The target is a co-chaperone DjlA N-terminal domain-containing protein from Bacillota, possibly a single domain of it: MFLNMLNERESKDFLELALIAMNINGIIKESEKAVFQTYKMETGLQDYELVGKDYNQLVTVFQASTKKVKKAIIIELAGVLDADEEVDENERKWIEKLGIDWGFRNTEIRKMVRWVEDFNDLLKEGYEYINNR

The starting design is a 94-residue minibinder: SENLIKALEVFLRILKKYGKYMPDLKVFEGLYEAVKFMYEDVTDEEDKKLAEEMMPIAEQLEDIATQKNPDMEKHRRLIDEVIKLLEKFLERNS

Predicted structure:
Amino acid sequence: MFLNMLNERESKDFLELALIAMNINGIIKESEKAVFQTYKMETGLQDYELVGKDYNQLVTVFQASTKKVKKAIIIELAGVLDADEEVDENERKWIEKLGIDWGFRNTEIRKMVRWVEDFNDLLKEGYEYINNR
Amino acid sequence: SENLIKALEVFLRILKKYGKYMPDLKVFEGLYEAVKFMYEDVTDEEDKKLAEEMMPIAEQLEDIATQKNPDMEKHRRLIDEVIKLLEKFLERNS
Repeated sequence: MFLNMLNERESKDFLELALIAMNINGIIKESEKAVFQTYKMETGLQDYELVGKDYNQLVTVFQASTKKVKKAIIIELAGVLDADEEVDENERKWIEKLGIDWGFRNTEIRKMVRWVEDFNDLLKEGYEYINNR
Repeated sequence: SENLIKALEVFLRILKKYGKYMPDLKVFEGLYEAVKFMYEDVTDEEDKKLAEEMMPIAEQLEDIATQKNPDMEKHRRLIDEVIKLLEKFLERNS
């Protein structure tokens, strides 16, 4: 979706950050694993072996990235966390902290997360009408 | 049918609100399935022609959505075109 904005280094670091996000609640859901495989395809990094980088290292490295790249990352992370359920309280707080650490206002972050939730809700509705024909 | 109209209305909203700004494979796969549903369900010749026009547009949108560097100018043109065809069908069947 928006991962084509990331360069190769940013794409690798995004995969590392996405792994942290999916582990917020200690269990990675099957829907989240599926989205993560899509990330590997979109970035062309199917052979990249995750190192397990630290949250603070990743936040710091992305400080040099453009605001557009940071927005793309927040939107994509919200998408994986919303994959089969609404983003829960812990996940929402985690995304908000990430956006604040990158200099976004909380209202900007909340708008991005809501945008993702609304998109996924509409898409589910559309498929439900097709499947109930 | 009622489910057909509702499916097309939902995908029209998705295209207007989100689809212009980003290629998305699941959106365009769903659009193709909704148009296929339309082709199979309608009996009117003009409505069948509308579905026949939209199918290749949905396929091209899918192709763009799989590209590493999507052709955004072509994407926007195809989105605008399919929106017009959807609106025409929905108005005819309102």

All structures and binding outcomes here are computed predictions, and none has been measured in an experiment.

The site is a largely hydrophobic helical surface near the target's C-terminus, running from Trp115 and Phe119 through Leu122, Leu123 and Gly126 to Tyr127, Tyr129 and Ile130. The binder covers it with Val10, Phe11, Ile14 and Tyr18 from helix 1 and Val27, Gly30 and Ala34 from helix 2. At one end, the loop between these helices meets target Met1 and Phe2. At the other, binder Phe37 and Glu40 meet target Arg133. Each candidate is made from, and compared with, the best design so far, called the working design.

## Candidate 1: D24S

With D24S, the predicted association of the binder with the target seems to hold. Asp24, in the binder's loop, rests against target Met1, whereas the smaller serine only grazes target Phe119. Nearby, binder Pro23 gains a backbone hydrogen bond with target Met1, and binder Ile14 reaches target Phe119, which may offset the loss. The starting design remains the working design.

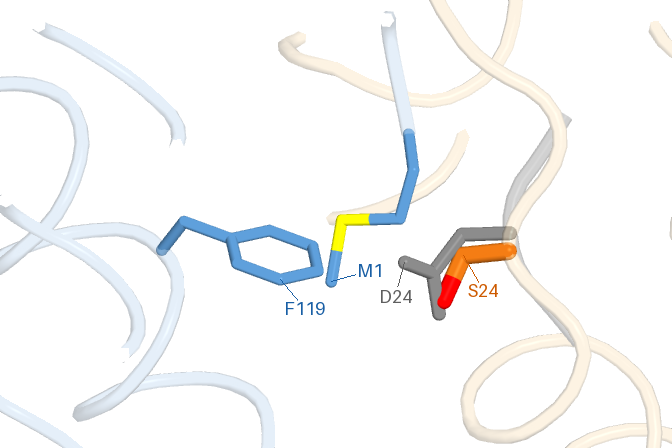
D24S beside target Met1 and Phe119, with the old side chain in gray, the new one in orange and target residues in blue. Here and below, any dashes link polar atoms that lie close in one sampled model; the text goes by what most predictions agree on, which may be fewer bonds.

## Candidate 2: Y18F and M22Q

Together, Y18F and M22Q leave predicted affinity about unchanged. Removing the hydroxyl of binder Tyr18 costs a hydrogen bond to the backbone of target Phe119, but the ring keeps its packing and adds target Asp118 and Leu122. In the loop, Gln22 gives up target Trp115 and Phe119 while hydrogen bonding to the backbone of target Met1. The polar and nonpolar exchanges may roughly cancel. Neither substitution is kept.

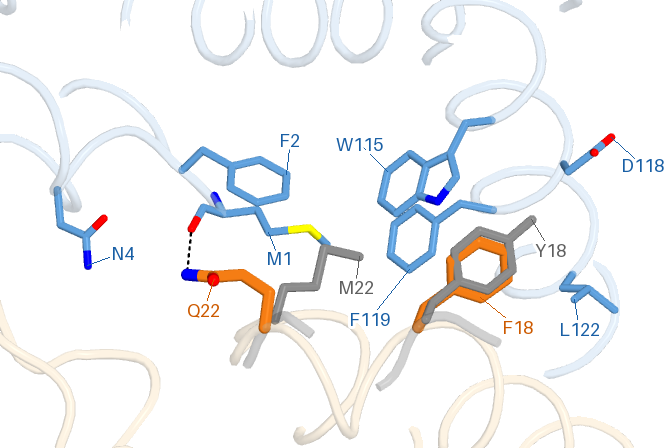
Y18F and M22Q among target Met1, Phe2, Trp115, Asp118, Phe119 and Leu122.

## Candidate 3: P23T and V35A

The computed effect of P23T with V35A is favorable. Binder Pro23 only brushes target Met1, and threonine adds a light touch on target Asn4. Position 35, in binder helix 2, has no steady contact with either side chain. Elsewhere, binder Asn3 and Leu4 gain packing at the target's C-terminal end, while binder Tyr18 loses its hydrogen bond and Met22 and Glu33 lose some packing. Releasing proline's backbone constraint may let the binder settle differently, but the two substitutions cannot be separated. Both enter the working design.

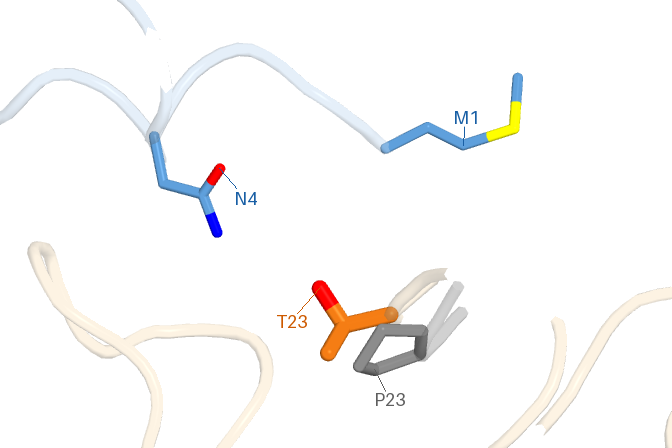
P23T with target Met1 and Asn4.

## Candidate 4: E33D and P70S

With E33D and P70S, modelled association stays about level. Binder position 33 skims target Ile130 whichever acid it carries, and serine in a later binder loop loosens the contact that Pro70 makes with target Asn4. Binder Thr23 gains a backbone hydrogen bond to target Met1, and binder Leu25 engages target Thr38 and Glu42, without a net benefit. The working design is unchanged.

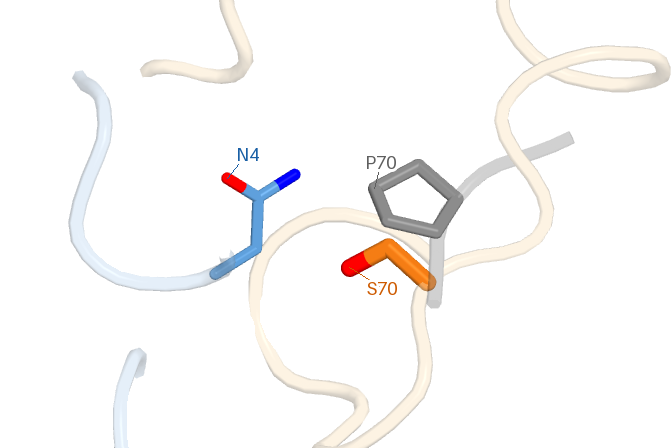
P70S next to target Asn4.

## Candidate 5: E29I

E29I raises predicted affinity. Glutamate and isoleucine at this helix 2 position both make only glancing contact with target Tyr127, so direct packing does not explain the gain. Binder Met22 regains target Trp115, and binder Leu25 forms a backbone hydrogen bond to target Glu42, while binder Asn3 and Leu4 lose their packing. A shift toward the loop end of the site may be responsible, although it also brings binder Asp24 near the like charge of target Glu42. E29I is carried forward.

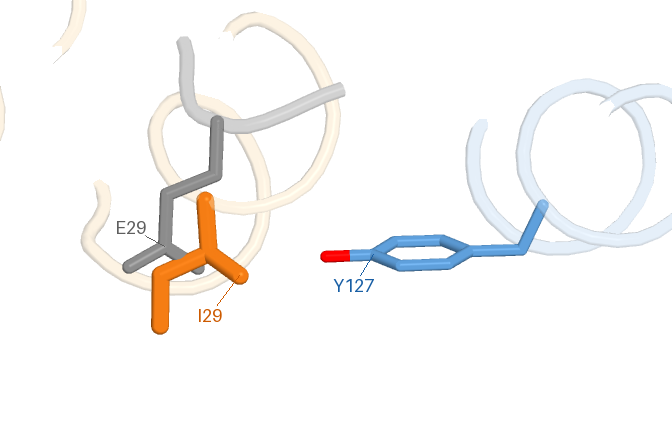
E29I beside target Tyr127.

## Candidate 6: D24S

On the present working design, the predicted effect of D24S is strongly detrimental. Binder Asp24 now lies against both target Met1 and Phe119, and serine scarcely reaches either. The backbone hydrogen bond from binder Leu25 to target Glu42 also disappears. Aspartate may support this arrangement of the loop well enough to outweigh its charge repulsion. Since the same substitution is neutral in candidate 1, its effect appears to depend on the surrounding sequence. Asp24 stays.

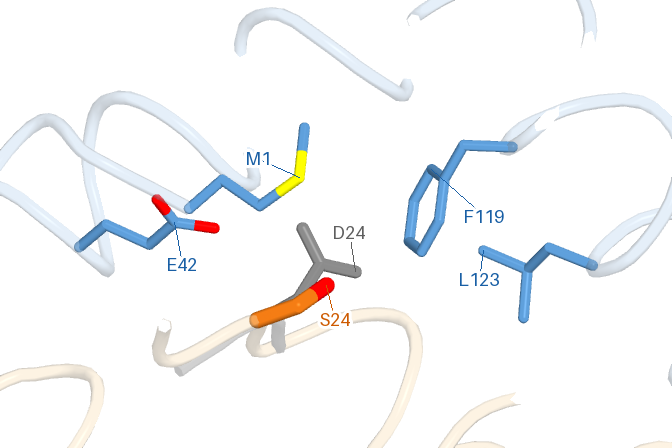
D24S with target Met1, Glu42, Phe119 and Leu123.

## Candidate 7: A7Q and P70Y

With A7Q and P70Y, predicted association deteriorates sharply. In the working design, Ala7 of helix 1 sits just within reach of target Gly126, Tyr129 and Ile130, and binder Pro70 rests on target Asn4. The candidate cannot be placed reliably on the target, so its contacts are unknown. Crowding by either larger side chain is plausible, as is a change in loop shape. Both are discarded.

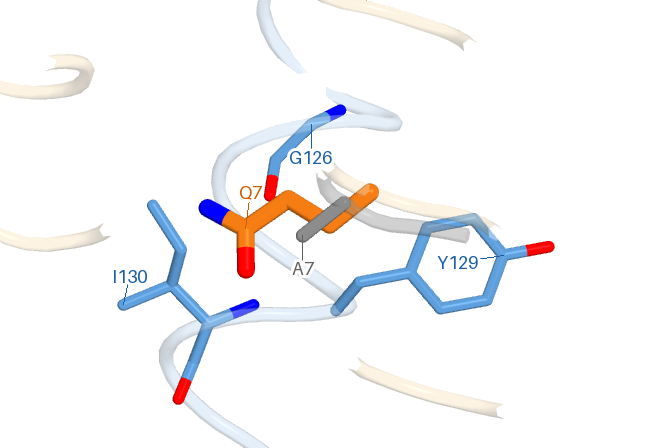
A7Q laid onto the earlier design's pose, near target Gly126, Tyr129 and Ile130.

## Candidate 8: K36E

K36E keeps computed affinity about where it is. Lys36, in binder helix 2, makes marginal contact with target Arg133. Reversing the charge could in principle create a salt bridge, but the glutamate finds no steady partner, which suggests that this position is peripheral. The working design retains lysine.

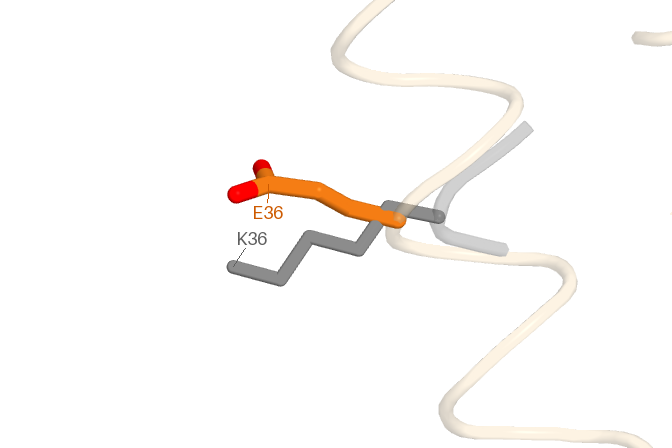
K36E, with no target residue close enough to be drawn.

## Candidate 9: M22R and F37Y

The modelled effect of M22R with F37Y is detrimental. Binder Arg22 keeps target Met1, Phe2 and Trp115 but loses Phe119, and it brings a charge into a hydrophobic cluster. Binder Tyr37 contacts target Ile130 and Arg133 just as phenylalanine does. Binder Val10 and Arg13 also come away from target Leu122. The arginine is the more obvious suspect, though it is not tested alone, and neither substitution is kept.

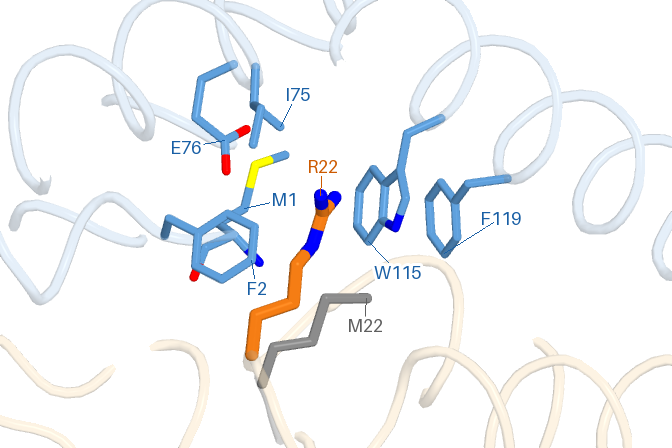
M22R among target Met1, Phe2, Ile75, Glu76, Trp115 and Phe119.

## Candidate 10: Y21M and K26R

With Y21M and K26R, predicted association seems to improve. Tyr21, at the end of binder helix 1, has no steady target contact, whereas methionine lies against target Phe2 and makes a backbone hydrogen bond to target Asn4. In helix 2, Arg26 preserves the lysine's contacts with target Leu123 and Tyr127 and trades packing on Thr38 for a hydrogen bond to Asn120, a suitable partner for a guanidinium group. Binder Tyr18 also gains a hydrogen bond to target Trp115. Either substitution could account for the gain, and both join the working design.

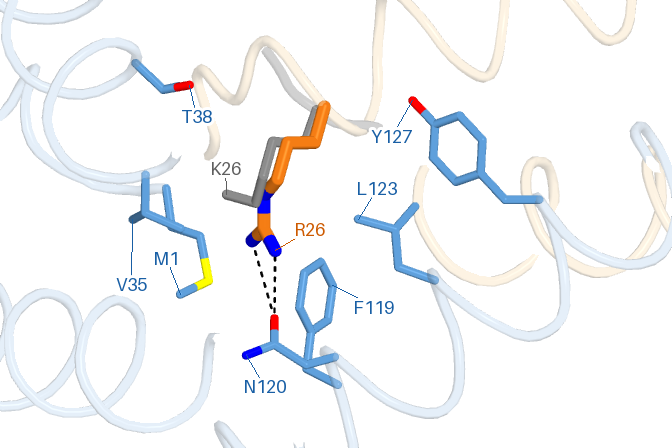
K26R with target Thr38, Phe119, Asn120, Leu123 and Tyr127.

## Candidate 11: F11L and R26H

F11L and R26H greatly lower predicted affinity. Binder Phe11 spans target Leu123, Gly126 and Ile130, where the glycine's lack of a side chain presumably leaves room for a ring. Leucine makes no lasting contact there. Binder His26 keeps the backbone hydrogen bond to target Tyr127 but loses Asn120 and Leu123, and binder Met21 loses its contacts too. Weakening both helices at once probably explains the size of the drop. The pair is not adopted.

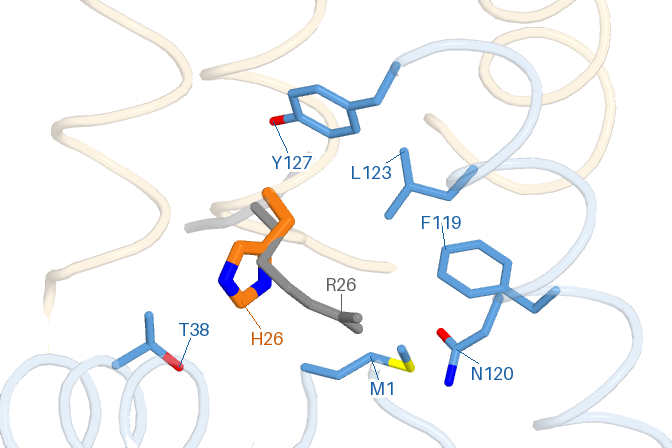
R26H with target Thr38, Phe119, Asn120, Leu123 and Tyr127.

## Candidate 12: G30I and F37E

The computed effect of G30I with F37E is severely detrimental, and no trustworthy bound arrangement emerges. Binder Gly30 lies close enough to target Tyr127 for a backbone hydrogen bond, so a branched side chain may not fit. Glutamate at binder position 37 removes the ring that covers target Ile130 and Arg133. Either change could disrupt the seating of helix 2, and both are set aside.

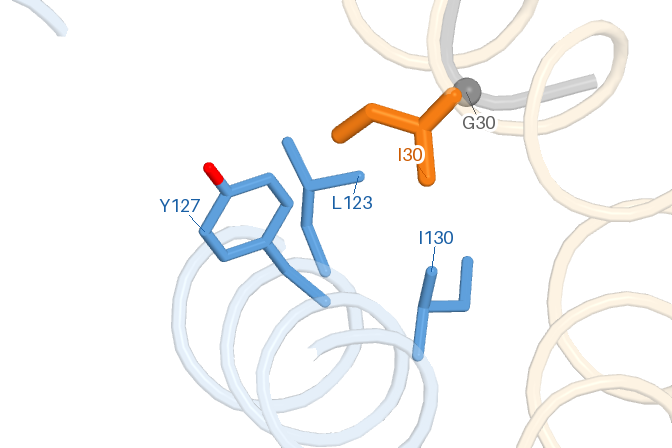
G30I near target Leu123, Tyr127 and Ile130.

## Candidate 13: R26M

With R26M, modelled association seems to deteriorate. Binder Met26 keeps the backbone hydrogen bond to target Tyr127 and packs against that residue and Thr38, but it leaves target Leu123 and loses the hydrogen bond to Asn120. Binder Ile14 and Tyr18 also give up interactions. This single substitution suggests that arginine's polar tip contributes something a long hydrophobic chain cannot replace. Arg26 stays.

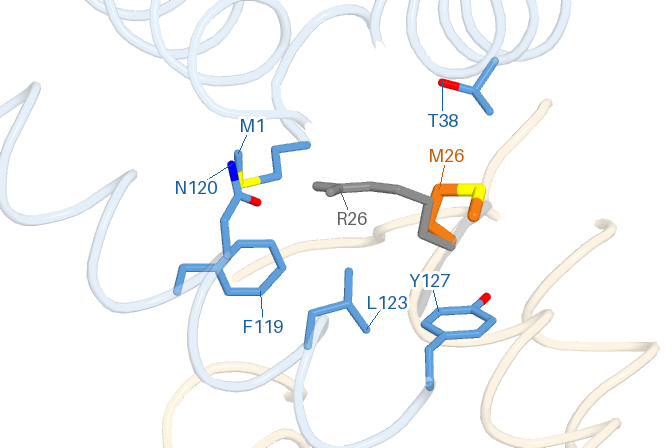
R26M with target Thr38, Phe119, Asn120, Leu123 and Tyr127.

## Candidate 14: L25I and F37T

L25I and F37T lower expected affinity. Binder Ile25 reproduces the leucine's contacts with target Thr38, Met41 and Glu42. Further along helix 2, Thr37 hydrogen bonds to target Arg133 but no longer reaches Ile130, while binder Asp41 gains a salt bridge to the same arginine. These polar gains may not repay the lost aromatic packing, although a cost from isoleucine's branching cannot be excluded. Neither is carried forward.

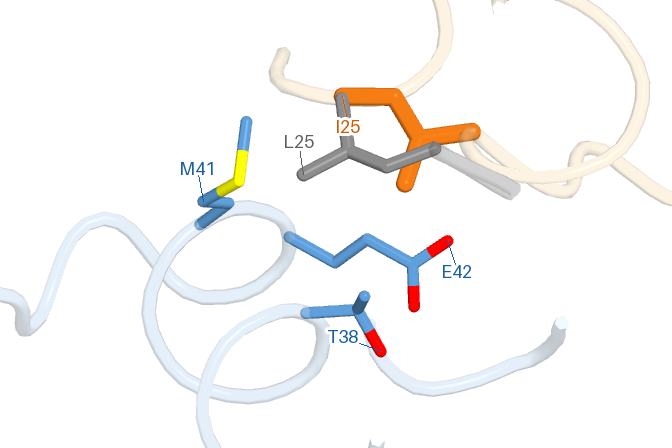
L25I against target Thr38, Met41 and Glu42.

## Candidate 15: F11M and M22H

The predicted effect of F11M with M22H is unfavorable. Like leucine before it, methionine at binder position 11 fails to hold target Leu123, Gly126 and Ile130. Binder His22 retains target Met1, Phe2 and Phe119 and adds Trp115. The contacts point toward the missing Phe11 ring, but the more polar histidine may share responsibility. The working design is unchanged.

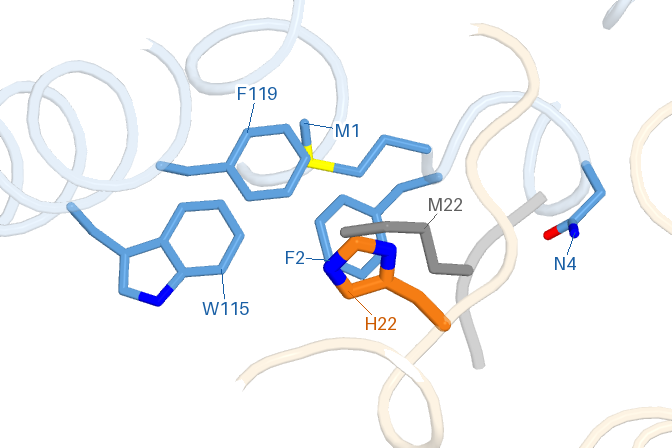
M22H among target Met1, Phe2, Asn4, Trp115 and Phe119.

## Candidate 16: N3L

With N3L, computed association seems to hold. Near the start of binder helix 1, leucine keeps the contact with target Tyr129 and replaces a hydrogen bond to the backbone of target Asn132 with packing. Other contacts shift in both directions. This edge position appears to accept polar or nonpolar chemistry, and the working design keeps Asn3.

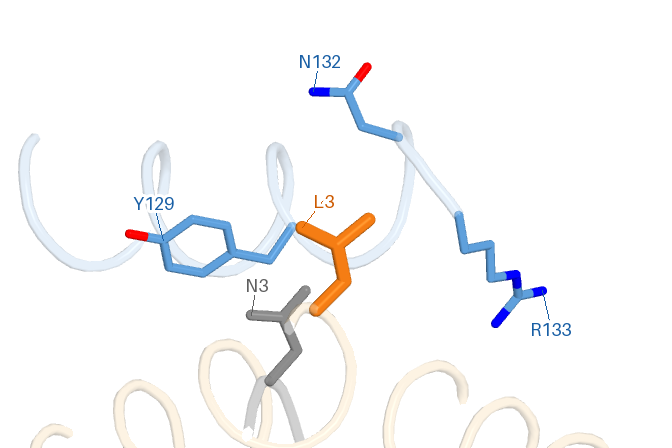
N3L beside target Tyr129, Asn132 and Arg133.

## Candidate 17: A7I and L25Y

A7I and L25Y lower predicted affinity by a wide margin. Binder Ile7 settles against target Tyr129 and Ile130, and binder Tyr25 keeps the leucine's partners, target Thr38, Met41 and Glu42. However, binder Asn3 loses target Tyr129 and Asn132, and binder Phe11 loses target Leu123. Both lie one helical turn from position 7, so added bulk there may displace helix 1, though the tyrosine could also contribute. Neither substitution is kept.

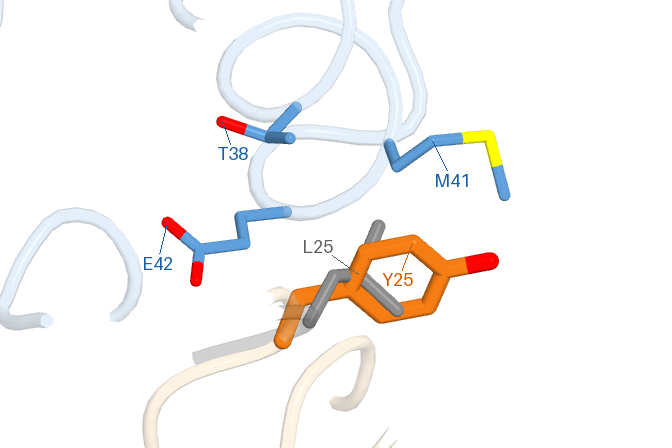
L25Y against target Thr38, Met41 and Glu42.

## The resulting design

The best design overall is candidate 10, which carries Y21M, P23T, K26R, E29I and V35A. It is predicted to bind far better than the starting design, and its interface is modelled with confidence.

Its sequence is: SENLIKALEVFLRILKKYGKMMTDLRVFIGLYEAAKFMYEDVTDEEDKKLAEEMMPIAEQLEDIATQKNPDMEKHRRLIDEVIKLLEKFLERNS

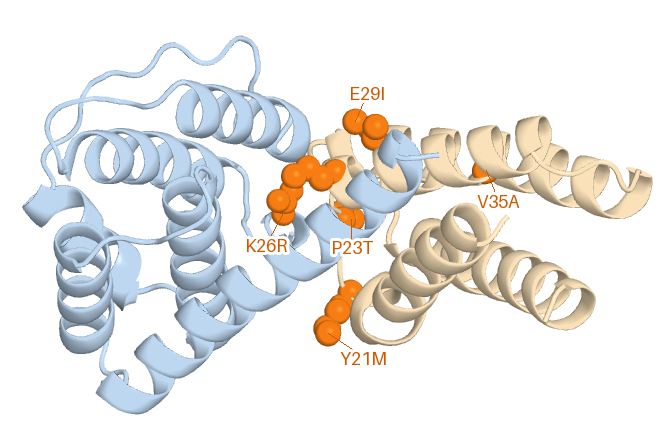
The whole final complex, with the target in pale blue, the binder in pale orange and side chains that differ from the start as orange spheres.

## What this target wants from a binder

The predictions favor continuous hydrophobic cover of the target helix from Trp115 to Ile130. Binder Val10, Phe11, Ile14 and Tyr18 supply it on one side, and Val27, Ala34 and Phe37 on the other. Phenylalanine appears preferable at binder positions 11 and 37, and small residues at 7 and 30, although all of that evidence comes from paired substitutions.

Around the binder's loop, the favored combination has methionines at 21 and 22 against the target's N-terminus, Thr23 hydrogen bonding to target Met1 and Asn4, and Leu25 against target Thr38, Met41 and Glu42. Single substitutions give the firmest guidance: arginine over methionine at binder position 26, where it reaches target Asn120, isoleucine over glutamate at 29, and aspartate over serine at 24 once Thr23, Ile29 and Ala35 are present. Binder positions 3 and 36 tolerate the alternatives tried.

The predictions argue against adding bulk at binder positions 7 and 30, removing the rings at 11 and 37, shortening Arg26 or, more tentatively, placing a charge at 22. Extra polar contacts with target Arg133 should not be expected to make up for lost hydrophobic packing.